# Nanobody substitutions at the interface with a bacterial DUF86 domain-containing protein

Target, a bacterial DUF86 domain-containing protein: MLPEDKDAGFLWDIREASLDIIEFTSGRTFNEFESNKMVRFAVERQILVIGEAAKGISSALKVKTPGIPWGAIIAQRNILAHEYGEILVERVWRVAKDNIPELLKQIEPFIPDMPE

Starting nanobody (VHH), numbered sequentially along the chain: QVQLVESGGGLVQAGGSLRLSCAASGFLFDVWRMEWYRQAPGKEREGVAWIRPSGHGTRYADSVKGRFTISRDNAKNTVYLQMNSLKPEDTAVYYCNVKLVRRRRENRSYWGQGTQVTVSA

Folding the sequences together gives this model.
């Protein structure tokens, strides 16, 4: 199996986790997000999923997608590994509200249609 | 709550043109594929056109290819259907549709109320 044969699955994983983050933060203010530990943890979990899936994207696809900041996407999860407290909450919120919708738009052209 | 509102339908003579609009709200419009369907009296609803979230990438039913153009304005949360060279067989109620397709989750499909297009001979 060539590395790029798995790209579709990783792209779908990124898409699904991104849509989850958008759903979890939709209609909430930062203060509501900050006060809701379950929502924060759910969003953090999905950021980890995105970063892990991005690591799996083949070199072939990364070369064909120079406009997608794969390195930065992978690095977002490192914040979760090394940051705690109030600084983490604000950074997670900004990733969720600013970066995730843009990521979806960037990867959308490369996601194959779901068979069935 | 997802809402799709079609407009722009009407009565037009064969060979004429109409532009349909669909105003969308209640979901993140920019990340979902949008579709147009139509249903003629006594017939099943059929797909007419669809457009990818970015606006780059379209498909059309064979019966409308070359005559209809789907487009979208993501800043206005609106999808359009430009209908040229209209024929009587294009007479139908036209529906805007979004399918919120998820992996390993229930897919959800939402429809507008429809707008009537009538093409007279």
């Amino acid at each position: 199996m060539l590395p790029e044969d798995k790209d579709a699955g990783f792209l779908w994983d990124i898409r699904e986790a991104s849509l989850d983050i958008i759903e979890f933060t939709s209609g909430r203010t930062f203060n509501e997000f900050e006060s809701n530990k379950m929502v924060r943890f759910a969003v953090e979990r999905q950021i980890l999923v995105i970063g892990e899936a991005a690591k799996g994207i083949s070199s072939a696809l990364k070369v064909k997608t120079p406009g997608i900041p794969w390195g930065a996407i992978i690095a977002q999860r490192n914040i979760l590994a090394h940051e705690y407290g109030e600084i983490l909450v604000e950074r997670v919120w900004r990733v969720a509200k600013d970066n995730i919708p843009e990521l979806l738009k960037q990867i959308e052209p490369f996601i194959p249609d779901m068979p069935e | 709550q997802v809402q799709l509102v079609e407009s722009g339908g009407g009565l037009v003579q064969a060979g004429g043109s109409l532009r349909l609009s669909c105003a969308a709200s209640g979901f993140l419009f920019d990340v979902w594929r949008m579709e147009w369907y139509r249903q003629a009296p006594g017939k099943e609803r059929e797909g007419v056109a669809w457009i990818r979230p970015s606006g780059h990438g379209t498909r059309y039913a064979d019966s409308v290819k070359g005559r209809f153009t789907i487009s979208r304005d993501n800043a206005k949360n609106t999808v359009y259907l430009q209908m040229n060279s209209l024929k009587p067989e294009d007479t139908a109620v036209y529906y805007c549709n979004v399918k919120l397709v998820r992996r390993r989750r229930e897919n959800r499909s939402y429809w507008g109320q429809g707008t009537q297009v009538t093409v007279s001979a």

All structures and outcomes here are computed predictions and have not been tested experimentally.

## CDR2 and CDR3 contacts

Step 1. For R52H, in the binder's CDR2, the model predicts impaired binding. Binder R52 lies against target E108, forms salt bridges with E108 and D113, and hydrogen-bonds to the backbone of E108 and I111. Histidine is shorter and mostly neutral, so it probably cannot span these sites, and the variant has no reliable modelled placement. The starting sequence remains the working design.

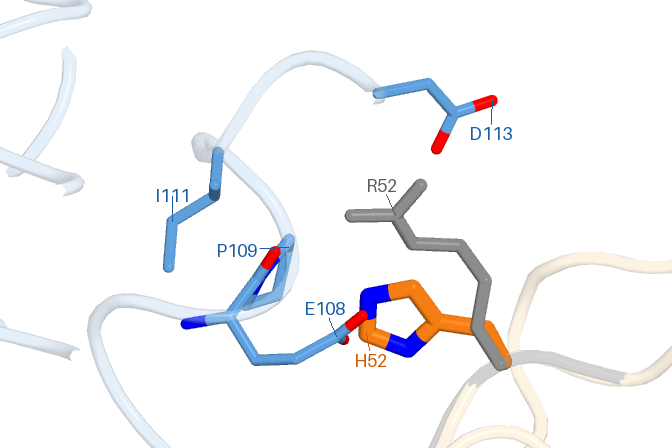
R52H overlaid on the earlier pose near target E108, I111 and D113, with the old side chain gray, the new one orange and target residues blue. Dashes in these pictures mark polar contacts in a single prediction; the text follows the consensus of the predictions, so the two can differ.

Step 2. The R52D variant is dropped, as it is predicted to bind worse. Aspartate brings a negative charge to the position that pairs with target E108 and D113. Repulsion plausibly replaces attraction, although the complex is too uncertain for new contacts to be assigned.

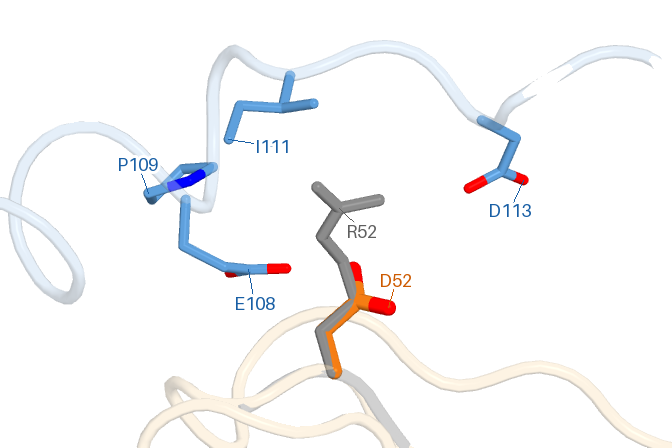
R52D overlaid on the earlier pose, with target E108, P109, I111 and D113.

Step 3. V101P, in CDR3, likely disfavors complex formation and is set aside. Binder V101 hydrogen-bonds to target R15 through its own backbone. Proline lacks an amide hydrogen and restricts the main chain, either of which could disturb that bond. The model finds no dependable binding geometry.

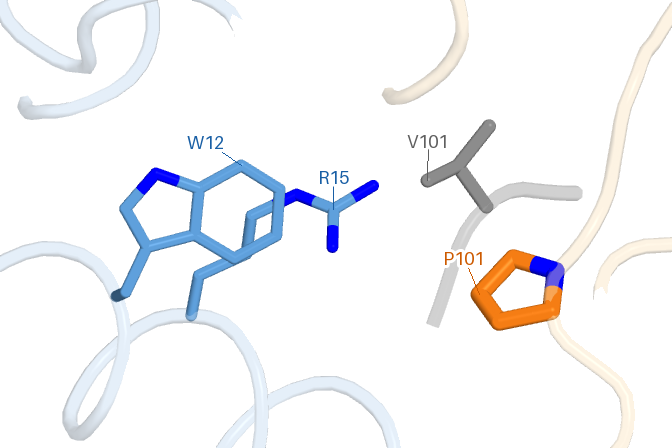
V101P superposed on the earlier pose, with target W12 and R15.

Step 4. For R102Y, the computed call is weaker binding, so arginine stays. This CDR3 residue rests on target E16 and L19, forms salt bridges with E16 and D20, and hydrogen-bonds to the E16 backbone. The variant cannot be placed with confidence. Neutral tyrosine would relieve the like-charge approach to target R15, but the acidic partners appear to matter more.

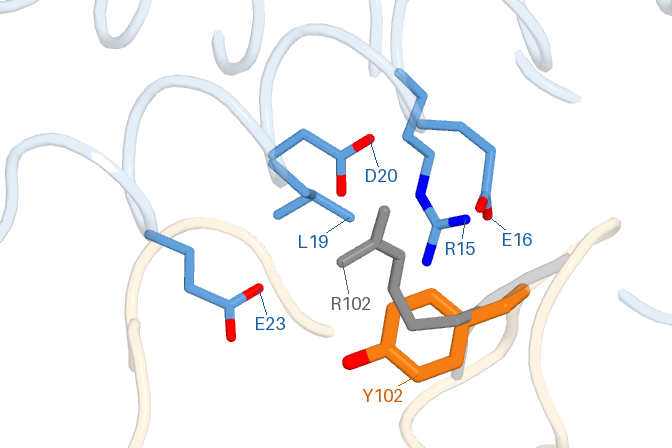
R102Y beside target R15, E16, L19, D20 and E23.

## CDR1 and the neighboring loops

Step 5. The sequence containing V31Y is predicted to bind more tightly and becomes the working design. In CDR1, valine touches only target L104, whereas tyrosine also reaches L19 and I22. The larger ring seems to cover this nonpolar helical surface more fully. Elsewhere, binder V101 gains contact with target M114, while binder L28 leaves target I22 and binder R52 loses its salt bridge to target D113.

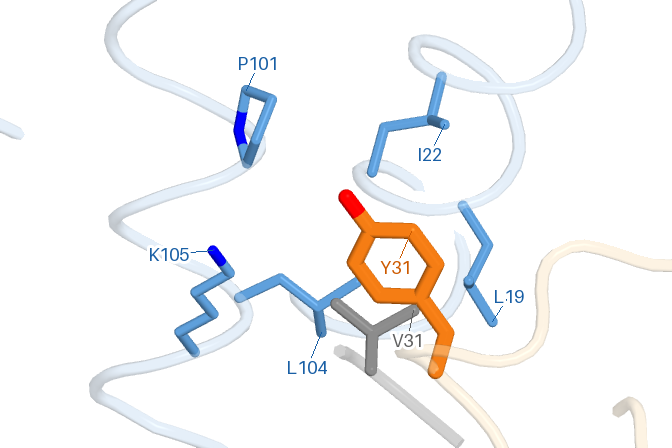
V31Y among target L19, I22, P101, L104 and K105.

Step 6. Model output for R52K indicates impaired binding, and the working design is unchanged. In that design, binder R52 lies against target E108 and pairs with its charge. Lysine is also positive, yet the variant's placement is uncertain. Charge alone therefore seems insufficient, and arginine's reach and flat, multiply hydrogen-bonding guanidinium group may both be needed.

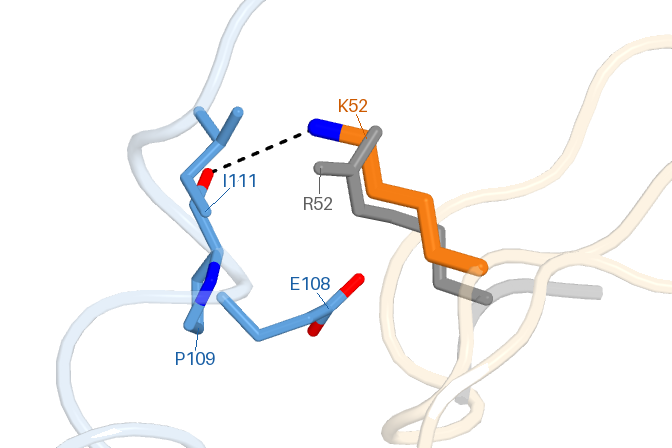
R52K beside target E108, P109 and I111.

Step 7. The R102H variant is expected to bind far worse and is discarded. In the working design, binder R102 forms salt bridges with target E23 as well as E16 and D20. A short, largely uncharged imidazole is unlikely to serve this row of carboxylates, and the model gives no trustworthy arrangement for the complex.

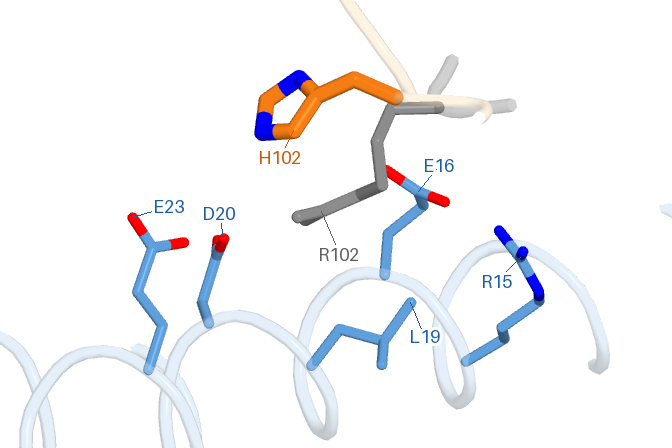
R102H superposed on the earlier pose, with target R15, E16, L19, D20 and E23.

Step 8. Y31I likely disfavors complex formation, so tyrosine is retained. Isoleucine is hydrophobic but, like the original valine, compact and branched close to the backbone. It probably cannot span target L19, I22 and L104 as the ring does, though the variant's position is too poorly defined to confirm this.

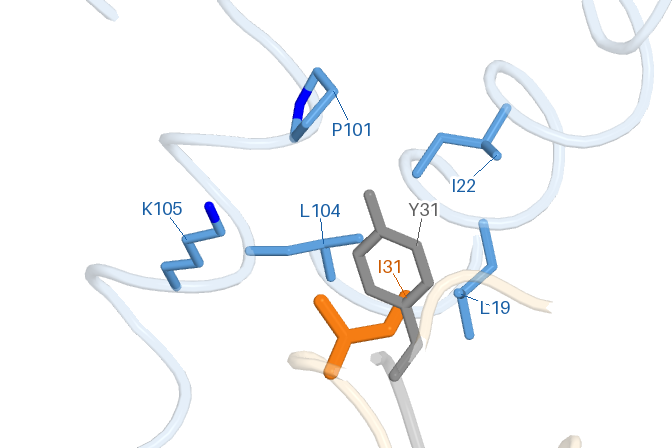
Y31I among target L19, I22, P101, L104 and K105.

Step 9. For V101Q, the predicted call is no appreciable difference, and the working design keeps valine. Glutamine preserves the backbone hydrogen bond to target R15 but gives up contact with target M114. Taken with the proline result, this suggests that the main chain at binder position 101 matters more than its side chain.

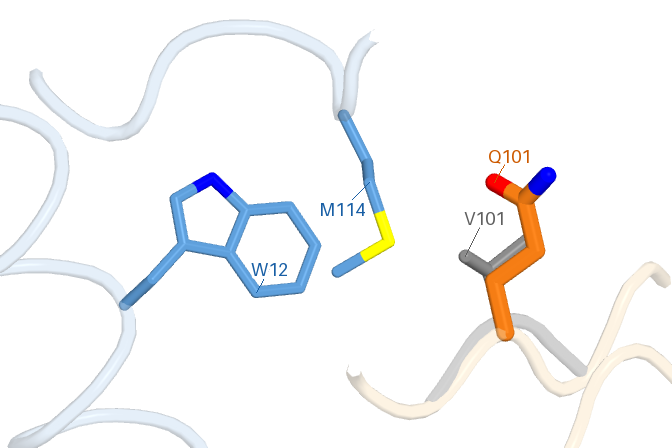
V101Q beside target W12 and M114.

## CDR2 and the target's charged surfaces

Step 10. The sequence containing S54Y is predicted to bind much more tightly and is carried forward with V31Y. Serine at this CDR2 position has no persistent target contact, whereas tyrosine lies against target K105. Nearby, binder H56 gains contacts with target K105 and P109 and a hydrogen bond to E108. An aromatic ring suits the long aliphatic stem of lysine, and may help seat the whole loop against this helix.

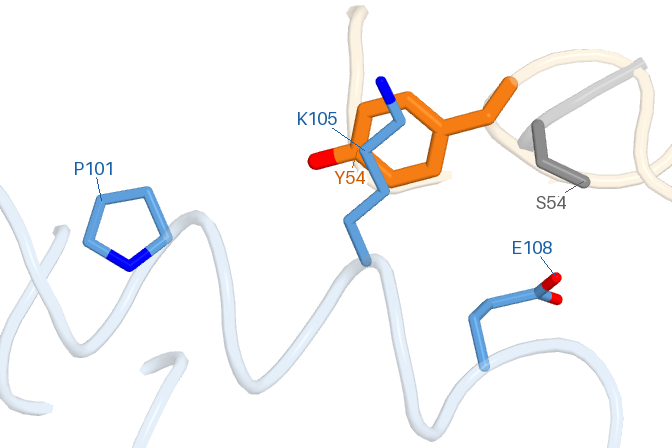
S54Y beside target P101, K105 and E108.

Step 11. For R102K, the model predicts severely impaired binding, and the substitution is rejected. Lysine only grazes target E16, without arginine's salt bridges to E16, D20 and E23. Binder Y31 and W32 gain contacts with target R15, but CDR3 loosens: V101 loses its bond to target R15, R103 its packing on target E16, and R105 its salt bridge to target E23. Arginine at 102 may thus position its neighbors too.

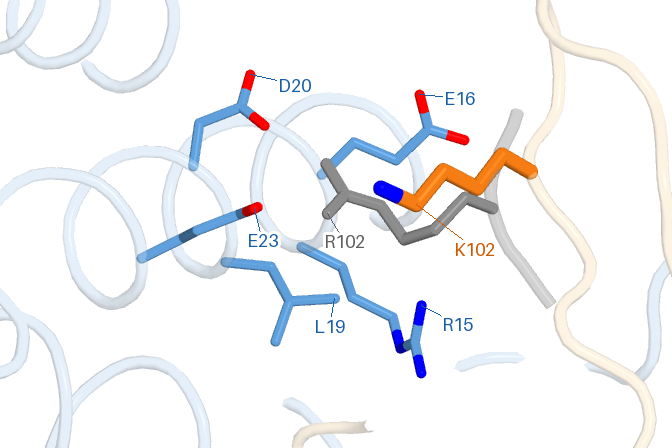
R102K beside target R15, E16, L19, D20 and E23.

Step 12. The Y54E variant is dropped, with far worse predicted binding. Glutamate could in principle pair with target K105, but it removes the ring that rests there and puts a negative charge near target E108. No reliable docking emerges, so these explanations remain tentative.

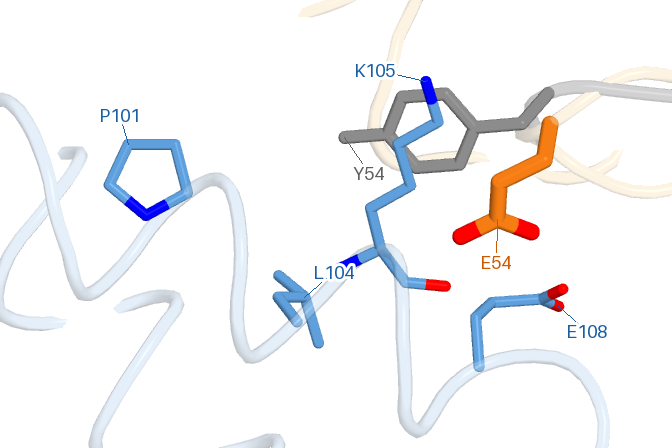
Y54E overlaid on the earlier pose, with target P101, L104, K105 and E108.

Step 13. R52M likely disfavors complex formation strongly and is not adopted. In the working design, binder R52 again bonds to the backbone of target E108 and I111 and pairs with E108 and D113. Methionine is long but uncharged, and makes only marginal contact with E108. Binder R33 loses its salt bridge to target D113, and binder H56 trades its hydrogen bond with target E108 for one to the K105 backbone. Length without the guanidinium group appears inadequate.

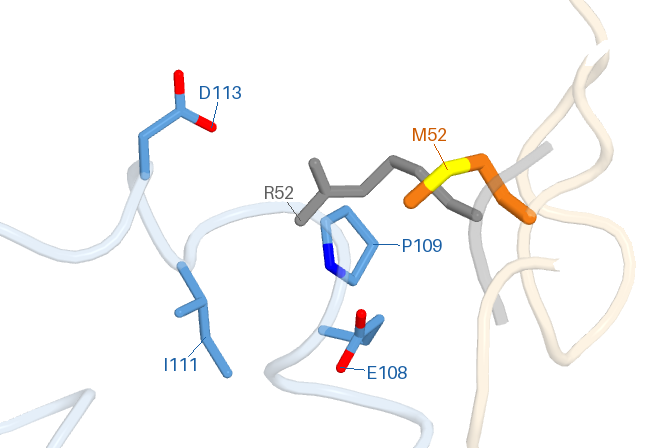
R52M beside target E108, P109, I111 and D113.

## The CDR1 periphery and the contact loops

Step 14. For D30S, the computed call is better binding, and the substitution joins V31Y and S54Y in the working design. Neither aspartate nor serine at this CDR1 position touches the target consistently, so the contacts do not explain the gain. Removing a negative charge near an acidic target, or altering the loop's conformation, could contribute.

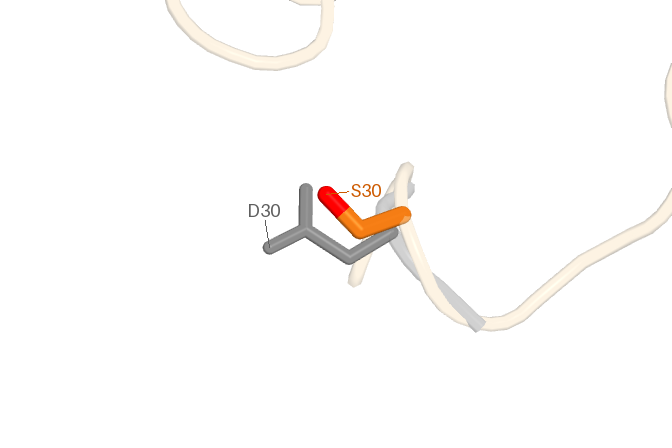
D30S, with no target residue close enough to be drawn.

Step 15. The sequence containing R102K, now alongside S30, is predicted to bind much more loosely and is set aside. Lysine touches target E16 and pairs with D20, but lacks arginine's salt bridges to E16 and E23. Binder R103 gains a hydrogen bond to the backbone of target G9, while binder V101 loses target R15 and binder R105 loses target D20 and E23. A single amine seems unable to sustain this network.

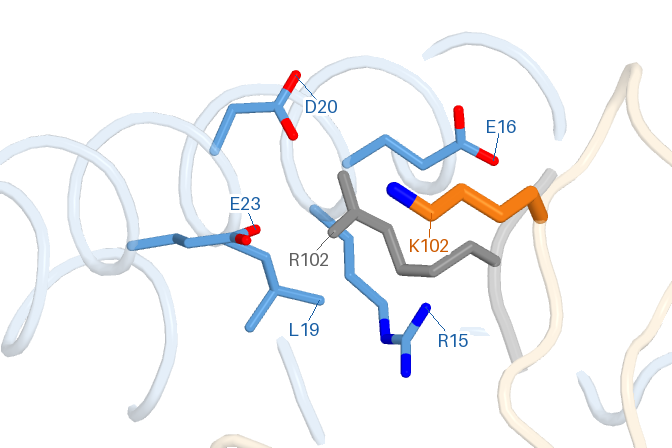
R102K in the S30 background, with target R15, E16, L19, D20 and E23.

Step 16. Model output for R102Y in this background indicates greatly impaired binding, so R102 is kept. Tyrosine rests on target E16 but forms no salt bridges. Binder L28, Y31 and R103 gain contacts with target I22, R15 and G9, respectively, while binder V101 loses its bond to target R15 and binder R103 its packing on target E16. The new contacts apparently cannot make up for the lost charge pairing.

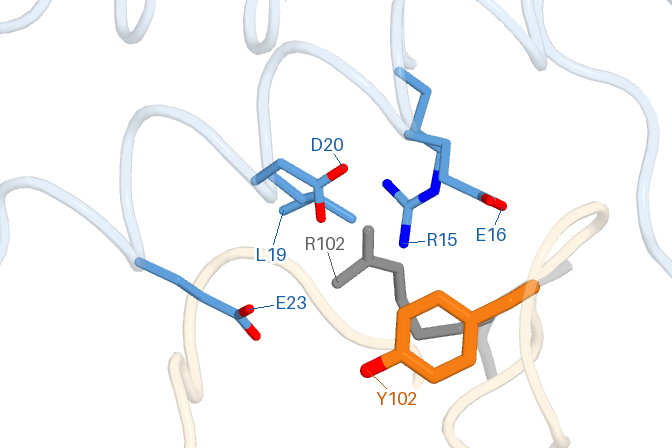
R102Y in the S30 background, with target R15, E16, L19, D20 and E23.

Step 17. The Y54K variant is expected to bind far worse and is discarded. In the working design, binder Y54 lies against both target K105 and E108. Lysine might attract E108, but it offers no broad face for packing and brings a like charge toward K105. The model cannot settle on a placement.

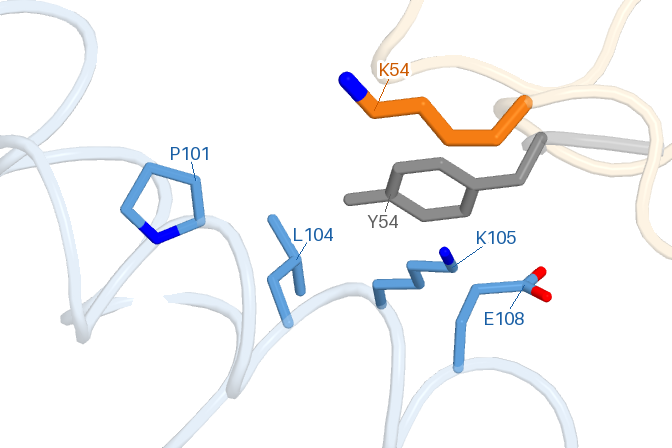
Y54K superposed on the earlier pose, with target P101, L104, K105 and E108.

Step 18. Y54R likely disfavors complex formation markedly, and tyrosine stays. Arginine still touches target K105 but no longer E108. Binder R52 also loses its packing on target E108, and binder H56 loses its contact with K105 and its hydrogen bond to E108. Since charges of both signs fare poorly here, a neutral ring appears to support the surrounding CDR2 contacts better.

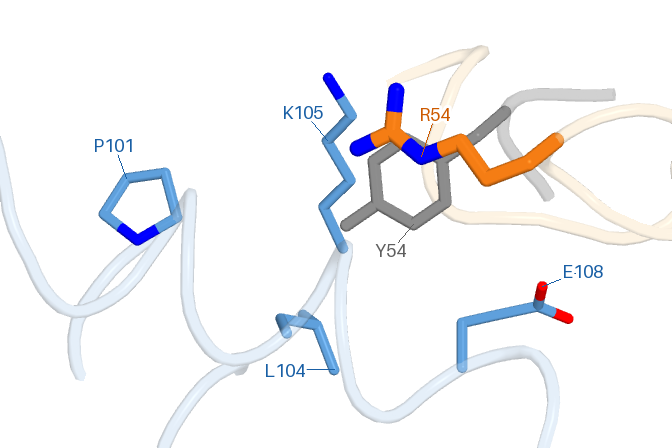
Y54R beside target P101, L104, K105 and E108.

## The assembled interface

The best design overall carries D30S/V31Y/S54Y. It is predicted to bind far better than the starting nanobody, and its interface is modelled with confidence.

Final sequence: QVQLVESGGGLVQAGGSLRLSCAASGFLFSYWRMEWYRQAPGKEREGVAWIRPYGHGTRYADSVKGRFTISRDNAKNTVYLQMNSLKPEDTAVYYCNVKLVRRRRENRSYWGQGTQVTVSA

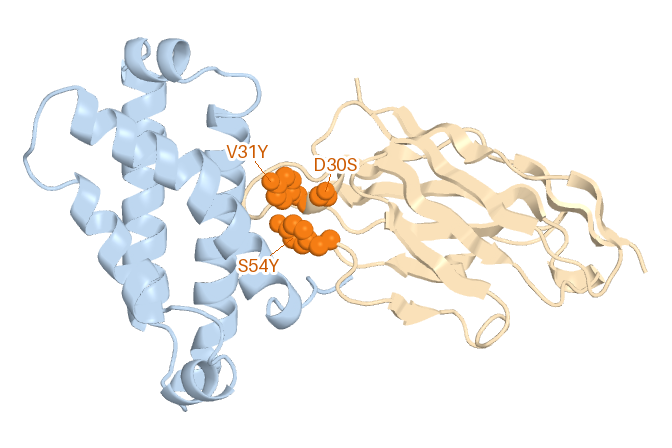
The whole final complex, with the target pale blue, the binder pale orange and the side chains that differ from the start as orange spheres.

The predictions favor arginine against two acidic regions of the target. Binder R102 engages the helical row of E16, D20 and E23, while binder R52 engages E108, D113 and the nearby backbone. Every replacement tried at either position lowers predicted binding, including lysine. Other binder arginines extend these networks, though none was varied: R103 contacts target W12, D13 and E16, R105 pairs with target D20 and E23, and R33 pairs with target D113 and E116.

The model also favors tyrosine at two sites. Binder Y31 covers target L19, I22 and L104, where valine and isoleucine do less well. Binder Y54 rests on target K105 and E108, with binder P53 and H56 contacting the same helix. Binder position 101 accepts valine or glutamine, both of which keep the backbone bond to target R15, and serine is preferred to aspartate at position 30 for reasons the contacts leave open.

On these predictions, the changes to avoid in the binder are loss of arginine at 52 or 102, a smaller aliphatic side chain at 31, a charged residue at 54 and proline at 101.